Shaping a nanobody against a DNA repair methyltransferase

A surface of leucines, isoleucines and exposed backbone poses a double problem: a binder must cover greasy side chains while giving partners to polar groups that would otherwise bond with water. Such a site lies on methylated-DNA--protein-cysteine methyltransferase from Alteromonadales, and the binder here is a nanobody. None of these nanobodies has been made or assayed, so all structures and binding outcomes are computed.

Target sequence: MNKNEKIQYIARLIPSGKVATYGQVADLAGFPNGARMVGRALAAAPEGSQIPWHRIINSQGKISLPKDSNAYREQMERLRSEGVIITNGKIKMSEYCWHPDSATLILSIPF

Starting nanobody: DVQLVESGGGLVQPGGSLRLSCAASESIFSIAAMAWYRQGPGEQRELVAVILNSGLAGYADSVKGRFTISRDNAKNMVYLLMSNLRPEDTAVYYCNRKNGTPWGQGTQVTVSS

Predicted complex (target, then binder):
């Protein structure tokens, strides 16, 4: 698996109704300080791959896309359809942040 | 192929501790996951611990809370600190990249009273 495929694999593990930070996805994929790599890997995803890019947000619990962009609105709509409450562009991370058992998860990752 | 040399094994009493070392012949800086495996008498090799390049670690249930994996990318070293050892931890321990080949000779750990 290349870097993009590893990141895309981790992104697919985020459950519906939960969110993860760019840094969290990078860490699980094995790329320290790789938050920017996550953005590039999501953009490089093949058309129709159905990667849940919308479940990935910044460490402040906010959508990092420009508020006046179509992509920002799309991400908000997808998260809301999954039951995630967003108030003034902010998500309550104590409620919605994905908290997998990292010790077990890391053993199960195929890379 | 990266050559791996395991060391630090030995005979230890139950409840004892050992620190295993793994020296890699080439840089492990770009290797996403390094791992320790073990193979007991008459058993298949099993995954014991994994450490990602980010520093995140995972452990088999049988060793959780007793073993700690670490890596030093600058020195091309991987370590396994084993505490509160039990007779069932007796095995040959191997270091490798996760799902990697070939295997080194391993280092024998024997836990016996």
């Amino acid at each position: 698996m290349n870097k993009n495929e590893k990141i895309q694999y981790i992104a697919r593990l985020i459950p519906s109704g939960k969110v993860a930070t760019y840094g969290q996805v990078a860490d699980l994929a094995g790329f320290p300080n790789g938050a920017r790599m996550v953005g590039r890997a999501l953009a490089a995803a093949p058309e129709g791959s159905q990667i849940p890019w919308h479940r990935i947000i910044n460490s402040q619990g906010k959508i990092s896309l420009p508020k006046d962009s179509n992509a920002y609105r799309e991400q908000m709509e997808r998260l809301r359809s999954e039951g995630v409450i967003i108030t003034n562009g902010k998500i309550k991370m104590s409620e919605y942040c994905w908290h997998p058992d990292s010790a077990t998860l890391i053993l199960s990752i195929p890379f | 192929d990266v050559q791996l040399v395991e060391s630090g094994g030995g005979l230890v009493q139950p409840g004892g501790s050992l620190r295993l070392s793994c020296a890699a012949s080439e840089s492990i800086f770009s290797i996403a996951a390094m791992a320790w495996y073990r193979q007991g008498p008459g058993e298949q090799r099993e995954l014991v611990a994994v450490i990602l390049n980010s520093g995140l670690a995972g452990y088999a249930d049988s060793v959780k809370g007793r073993f700690t994996i670490s890596r030093d990318n600058a020195k091309n070293m991987v370590y396994l600190l084993m505490s509160n050892l039990r007779p069932e931890d007796t095995a040959v321990y191997y270091c490798n990249r996760k799902n990697g080949t070939p295997w080194g000779q391993g280092t024998q750990v024997t836990v016996s009273s």

Numbering runs sequentially along each chain, without an antibody scheme, and every replacement is in the binder. At the start, the binder's CDR2 lies across the target's D27 to P32 stretch and I106, while CDR3 hydrogen-bonds to the backbone of the target's tail. In the framework, L47 rests on target L107, and K64 meets target D101, A103 and T104. This is the first working design.

The first design is L52->Y + N53->G + S54->R. L52 sits against target L28, G30 and I106, N53 grazes G30 and P32, and S54 touches D27 and P32, hydrogen-bonding to the D27 backbone. Once these replacements are made, the binder is predicted to grip far more loosely than the working design. No reliable pose emerges. Two larger side chains may crowd CDR2, but their effects cannot be separated from the glycine's.

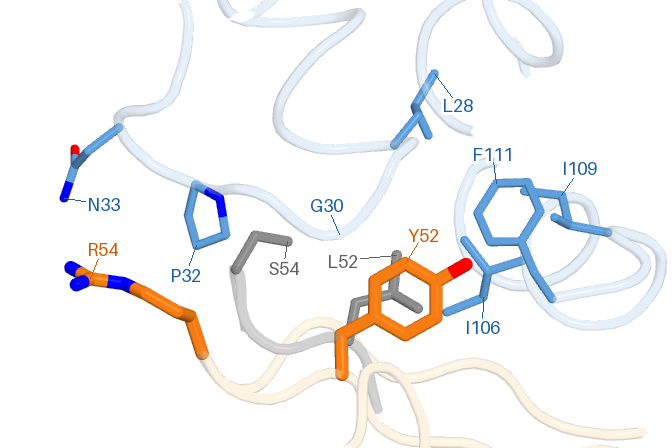
L52->Y and S54->R near target L28, G30, P32 and I106, with old side chains gray, new ones orange and target residues blue. The close-ups each come from a single predicted structure, whose polar contacts are dashed; the description keeps to bonds found in a majority of the models.

K98->V replaces a CDR3 lysine that hydrogen-bonds to the backbone of target I106, L107 and I109. By the model's reckoning, this variant is a much weaker binder, and it has no dependable placement. The lysine's ammonium group probably caps the carbonyls at the end of the target helix, which valine cannot do.

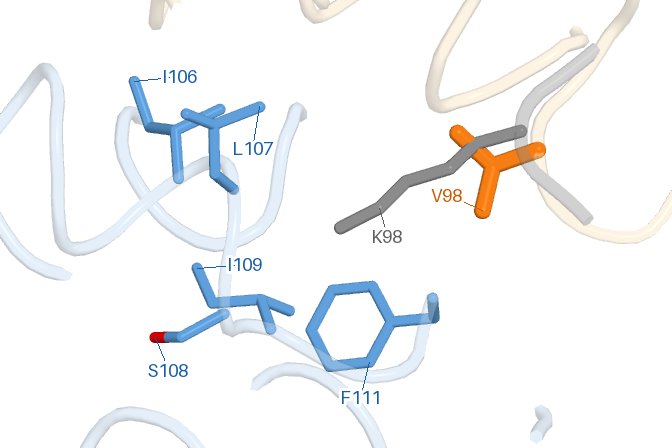
K98->V laid onto the earlier pose, beside target I106, L107 and I109.

V50->I + S54->L + L56->F alters a valine touching target I106, the serine bonded to D27, and a leucine lying on D27 and L28. The modelled interaction is weakened, and the pose shifts. I50 adds target A103 and L107, and F56 moves to Q24, L28 and P100. However, L54 lacks the backbone bond, L52 leaves target G30, and K64 loses its bond to T104. The added bulk may displace the loop.

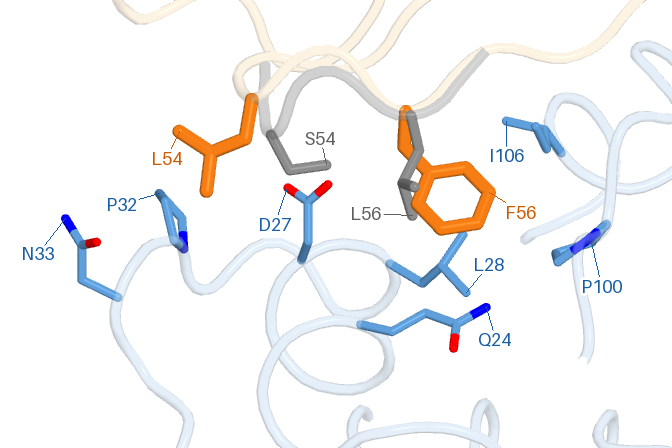
L56->F and S54->L near target Q24, D27, L28 and P32, with the old binder laid onto the new pose.

Next is F29->E + A32->S + L56->I. In CDR1, F29 has no lasting target contact and A32 only brushes target K6 and A29; L56 still lies on D27 and L28. Predicted affinity is greatly improved, and this becomes the working design. S32 hydrogen-bonds to target K6 and touches G30, while I56 extends its contacts to S102 and I106. E29 stays out of the interface, and K64 loses its bonds to target D101 and T104. A polar partner for the target lysine and a better-fitting branched side chain could both contribute.

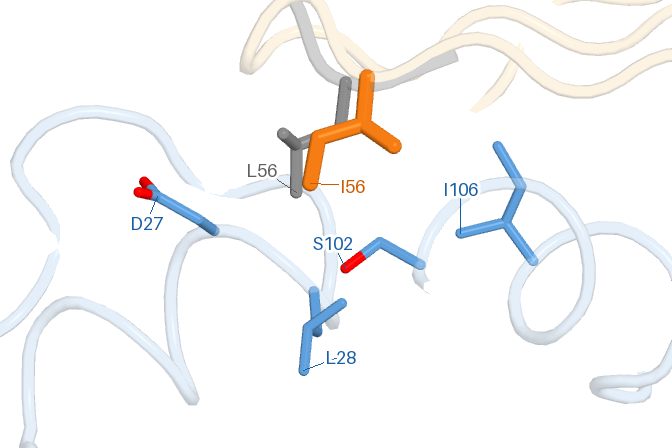
L56->I among target D27, L28, S102 and I106.

S32->A + I56->R changes the serine bonded to target K6 and the isoleucine spanning D27, L28, S102 and I106. The change is expected to hurt binding badly. A32 scarcely reaches K6, and R56 forms a salt bridge with D27 but gives up S102 and I106. The ion pair apparently cannot repay the combined loss of packing and a hydrogen bond.

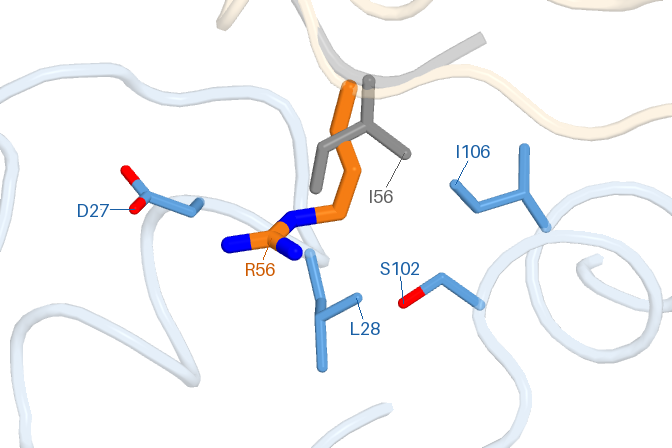
I56->R beside target D27, L28, S102 and I106.

S32->E + N99->D acts on the same serine and on an asparagine that bonded to the target's P110 backbone at the start. With both in place, the binder is predicted to hold more tightly, and the pair is carried forward. E32 forms a salt bridge with target K6 and touches G30, F31 and F111, while D99 bonds to the F111 backbone. Binder A33 and L52 also gain F111, and K98 picks up packing on L107 while losing backbone bonds to I106 and F111. Closer enclosure of the terminal phenylalanine may help, though neither replacement can be credited alone.

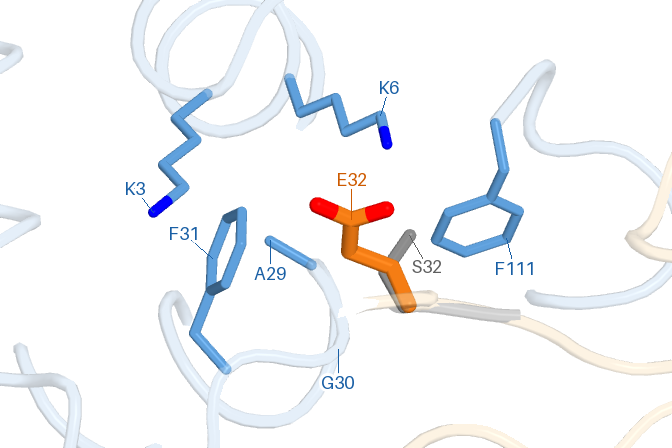
S32->E near target K6, G30, F31 and F111.

K98->W replaces the lysine, now bonded to the backbone of target L107 and I109 and resting against L107 and F111. The model rates this variant a far weaker binder and finds no convincing pose. Tryptophan offers ample hydrophobic surface, but its rigid, uncharged ring presumably cannot serve several carbonyls at once.

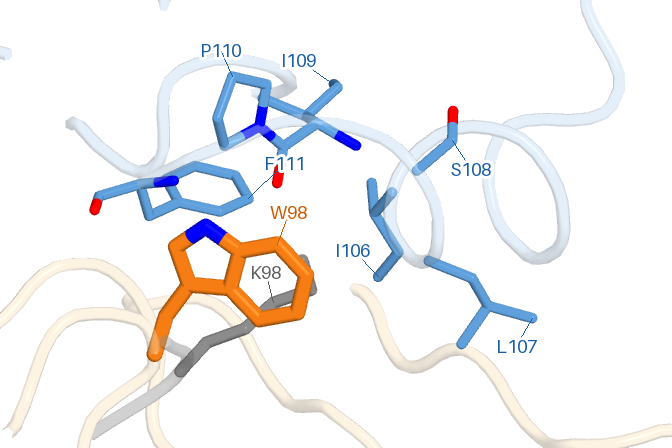
K98->W laid onto the earlier pose, near target L107, I109 and F111.

I56->Y puts an aromatic ring where isoleucine meets target D27, L28, S102 and I106. The computed interaction is greatly weakened. Y56 keeps all but S102, and K64 regains its bond to target T104. A flat, long ring probably fits this space less well than a compact branched chain.

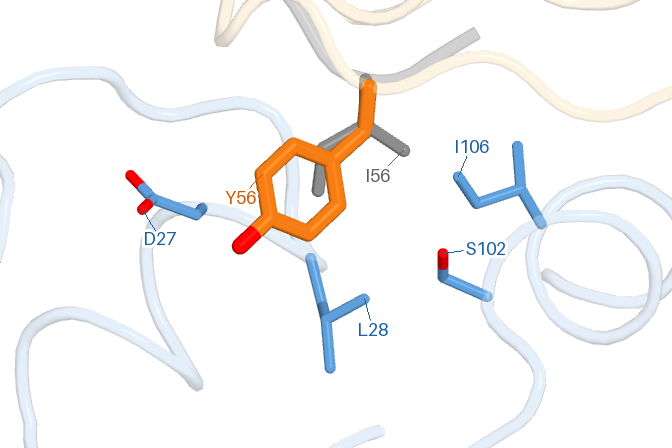
I56->Y with target D27, L28, S102 and I106.

In L52->M + N53->D + D99->S, the leucine touches target L28, G30, I106 and F111, the asparagine touches P32, and the aspartate bonds to the F111 backbone. Predicted affinity is severely compromised. M52 keeps only G30 and I106, D53 stays on P32, and S99 merely skims P110. Binder A33 also leaves F111, so a loosened hold on the target's tail is a plausible cause, along with the lost L28 contact.

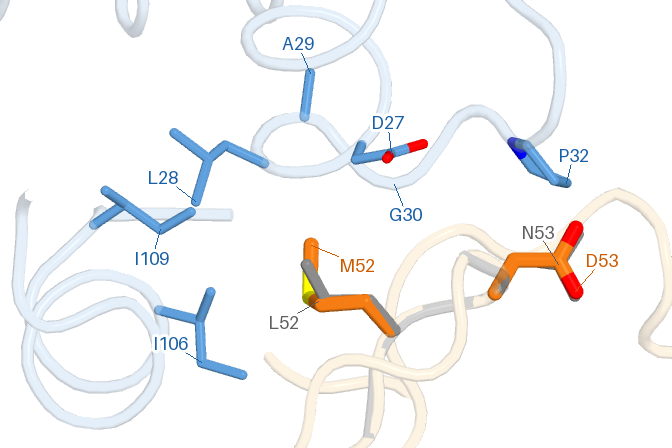
L52->M and N53->D near target L28, G30, P32 and I106.

I56->M gives the position spanning target D27, L28, S102 and I106 an unbranched hydrophobic chain. The change hurts predicted binding. M56 loses S102, and new hydrogen bonds from binder Y59 to the target's A103 backbone and from K64 to T104 do not compensate. Shape seems to matter here beyond hydrophobicity: leucine, phenylalanine, arginine, tyrosine and methionine all miss S102.

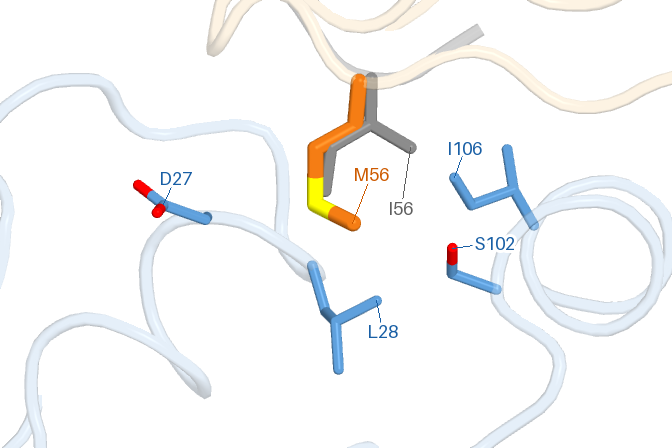
I56->M against target D27, L28, S102 and I106.

S54->Y + K98->L exchanges the serine bonded to the target's D27 backbone and the lysine bonded to the L107 and I109 backbone. Once both are made, the modelled grip is far looser, with no trustworthy pose. Losing the lysine could be enough, judging by valine and tryptophan, so the tyrosine's share is unknown.

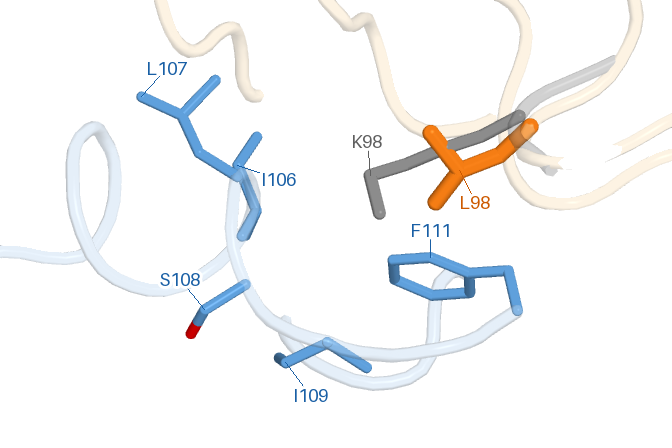
K98->L laid onto the earlier pose, next to target L107, I109 and F111.

E32->M + S54->R + I56->V changes the glutamate paired with target K6, the serine on D27, and the isoleucine between L28 and I106. By the model's estimate this is a much weaker binder, and its position cannot be settled. Methionine offers K6 no good partner, arginine may crowd the site, and valine may underfill it; any of these could be responsible.

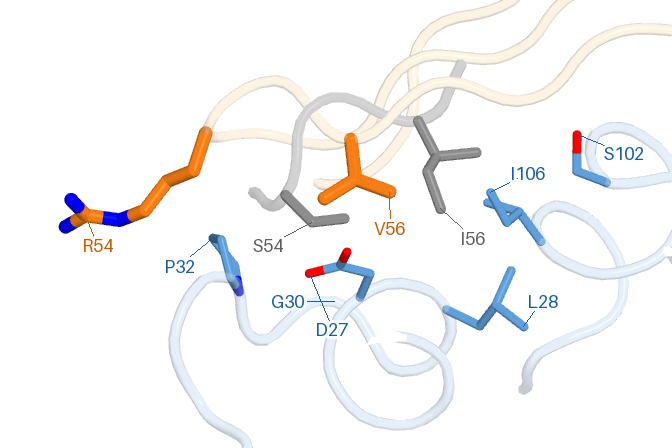
I56->V and S54->R near target D27, L28, P32 and I106.

A57->I enlarges a CDR2 residue that has only glancing contact with target A103 and I106. The predicted interaction is strengthened, and this becomes the working design. I57 touches those residues just as lightly, and the only gain is binder S54 meeting target G30. The contacts do not explain the result well, though a beta-branched residue might steady the strand.

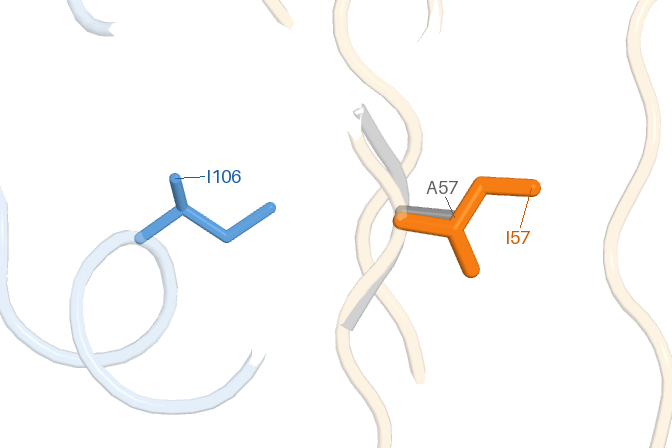
A57->I beside target I106.

M34->L + D99->N alters a methionine with no persistent target contact and the aspartate bonded to the target's F111 backbone. Computed affinity is essentially unaltered, and the working design stays. N99 keeps that bond and touches P110, while binder V50 loses target L107. The hydrogen bond seems more important at position 99 than the charge.

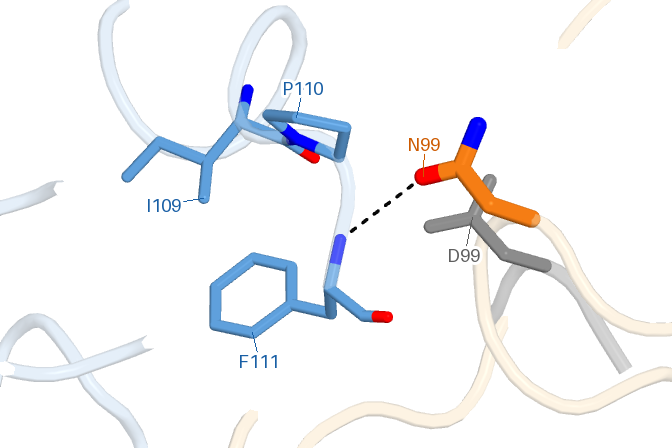
D99->N near target I109, P110 and F111.

E32->S shortens the residue that pairs with target K6 and touches G30 and F31. The change is about neutral for predicted binding, and E32 is kept. S32 hydrogen-bonds to K6 and still touches G30, while V50 again loses target L107. A polar partner for K6 appears sufficient, which cautions against crediting the earlier gain to the salt bridge alone.

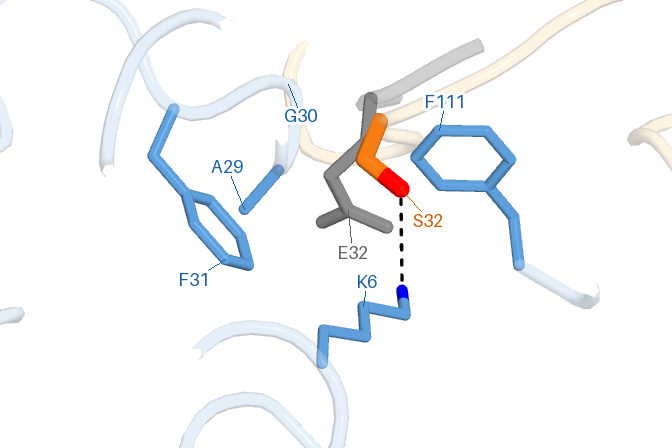
E32->S near target K6, G30 and F31.

L52->M, on its own, replaces the leucine lying on target L28, G30, I106 and F111. Once it is made, the binder is expected to grip far more loosely. M52 retains only I106 and F111, although binder E32 gains F111. Both designs with M52 lose L28, suggesting that leucine's fork bridges the two target helices better than a linear chain.

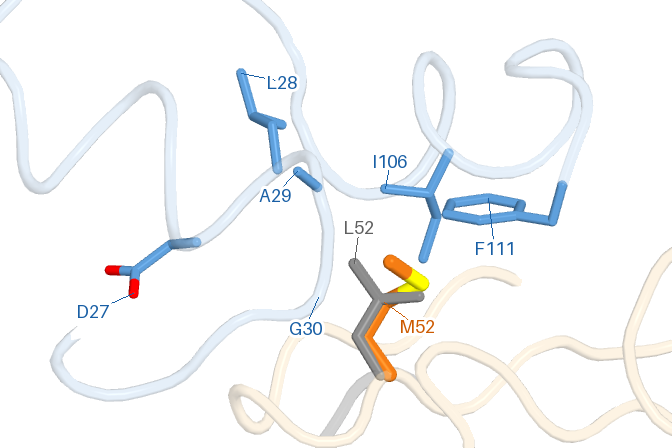
L52->M among target L28, G30, I106 and F111.

The best design overall is the one completed by A57->I. It carries F29->E + A32->E + L56->I + A57->I + N99->D, has a confidently modelled interface, and is predicted to bind far better than the starting nanobody.

Final nanobody: DVQLVESGGGLVQPGGSLRLSCAASESIESIEAMAWYRQGPGEQRELVAVILNSGIIGYADSVKGRFTISRDNAKNMVYLLMSNLRPEDTAVYYCNRKDGTPWGQGTQVTVSS

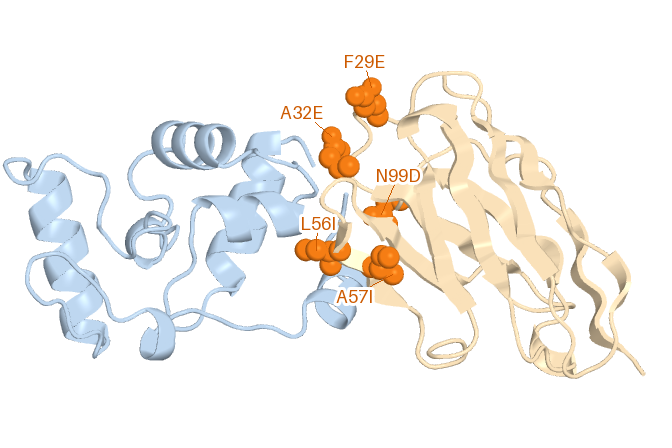
The final complex, with the target pale blue, the binder pale orange and side chains that differ from the start as orange spheres.

Against this target, the predictions favor branched aliphatic side chains over the patch formed by target L28 and I106: leucine at binder position 52 and isoleucine at 56, with V50 and L47 covering L107 alongside. They also favor isoleucine at 57, for reasons that seem indirect.

Around that core, they favor lysine at binder position 98 for the target's L107 and I109 backbone, aspartate or asparagine at 99 for the F111 backbone, and glutamate or serine at 32 for K6. Serine at 54 suits the D27 backbone, although larger residues there were tried only in combination. The models argue against hydrophobic replacements of K98, methionine at 52, and aromatic or long side chains at 56, even when these bring new polar bonds.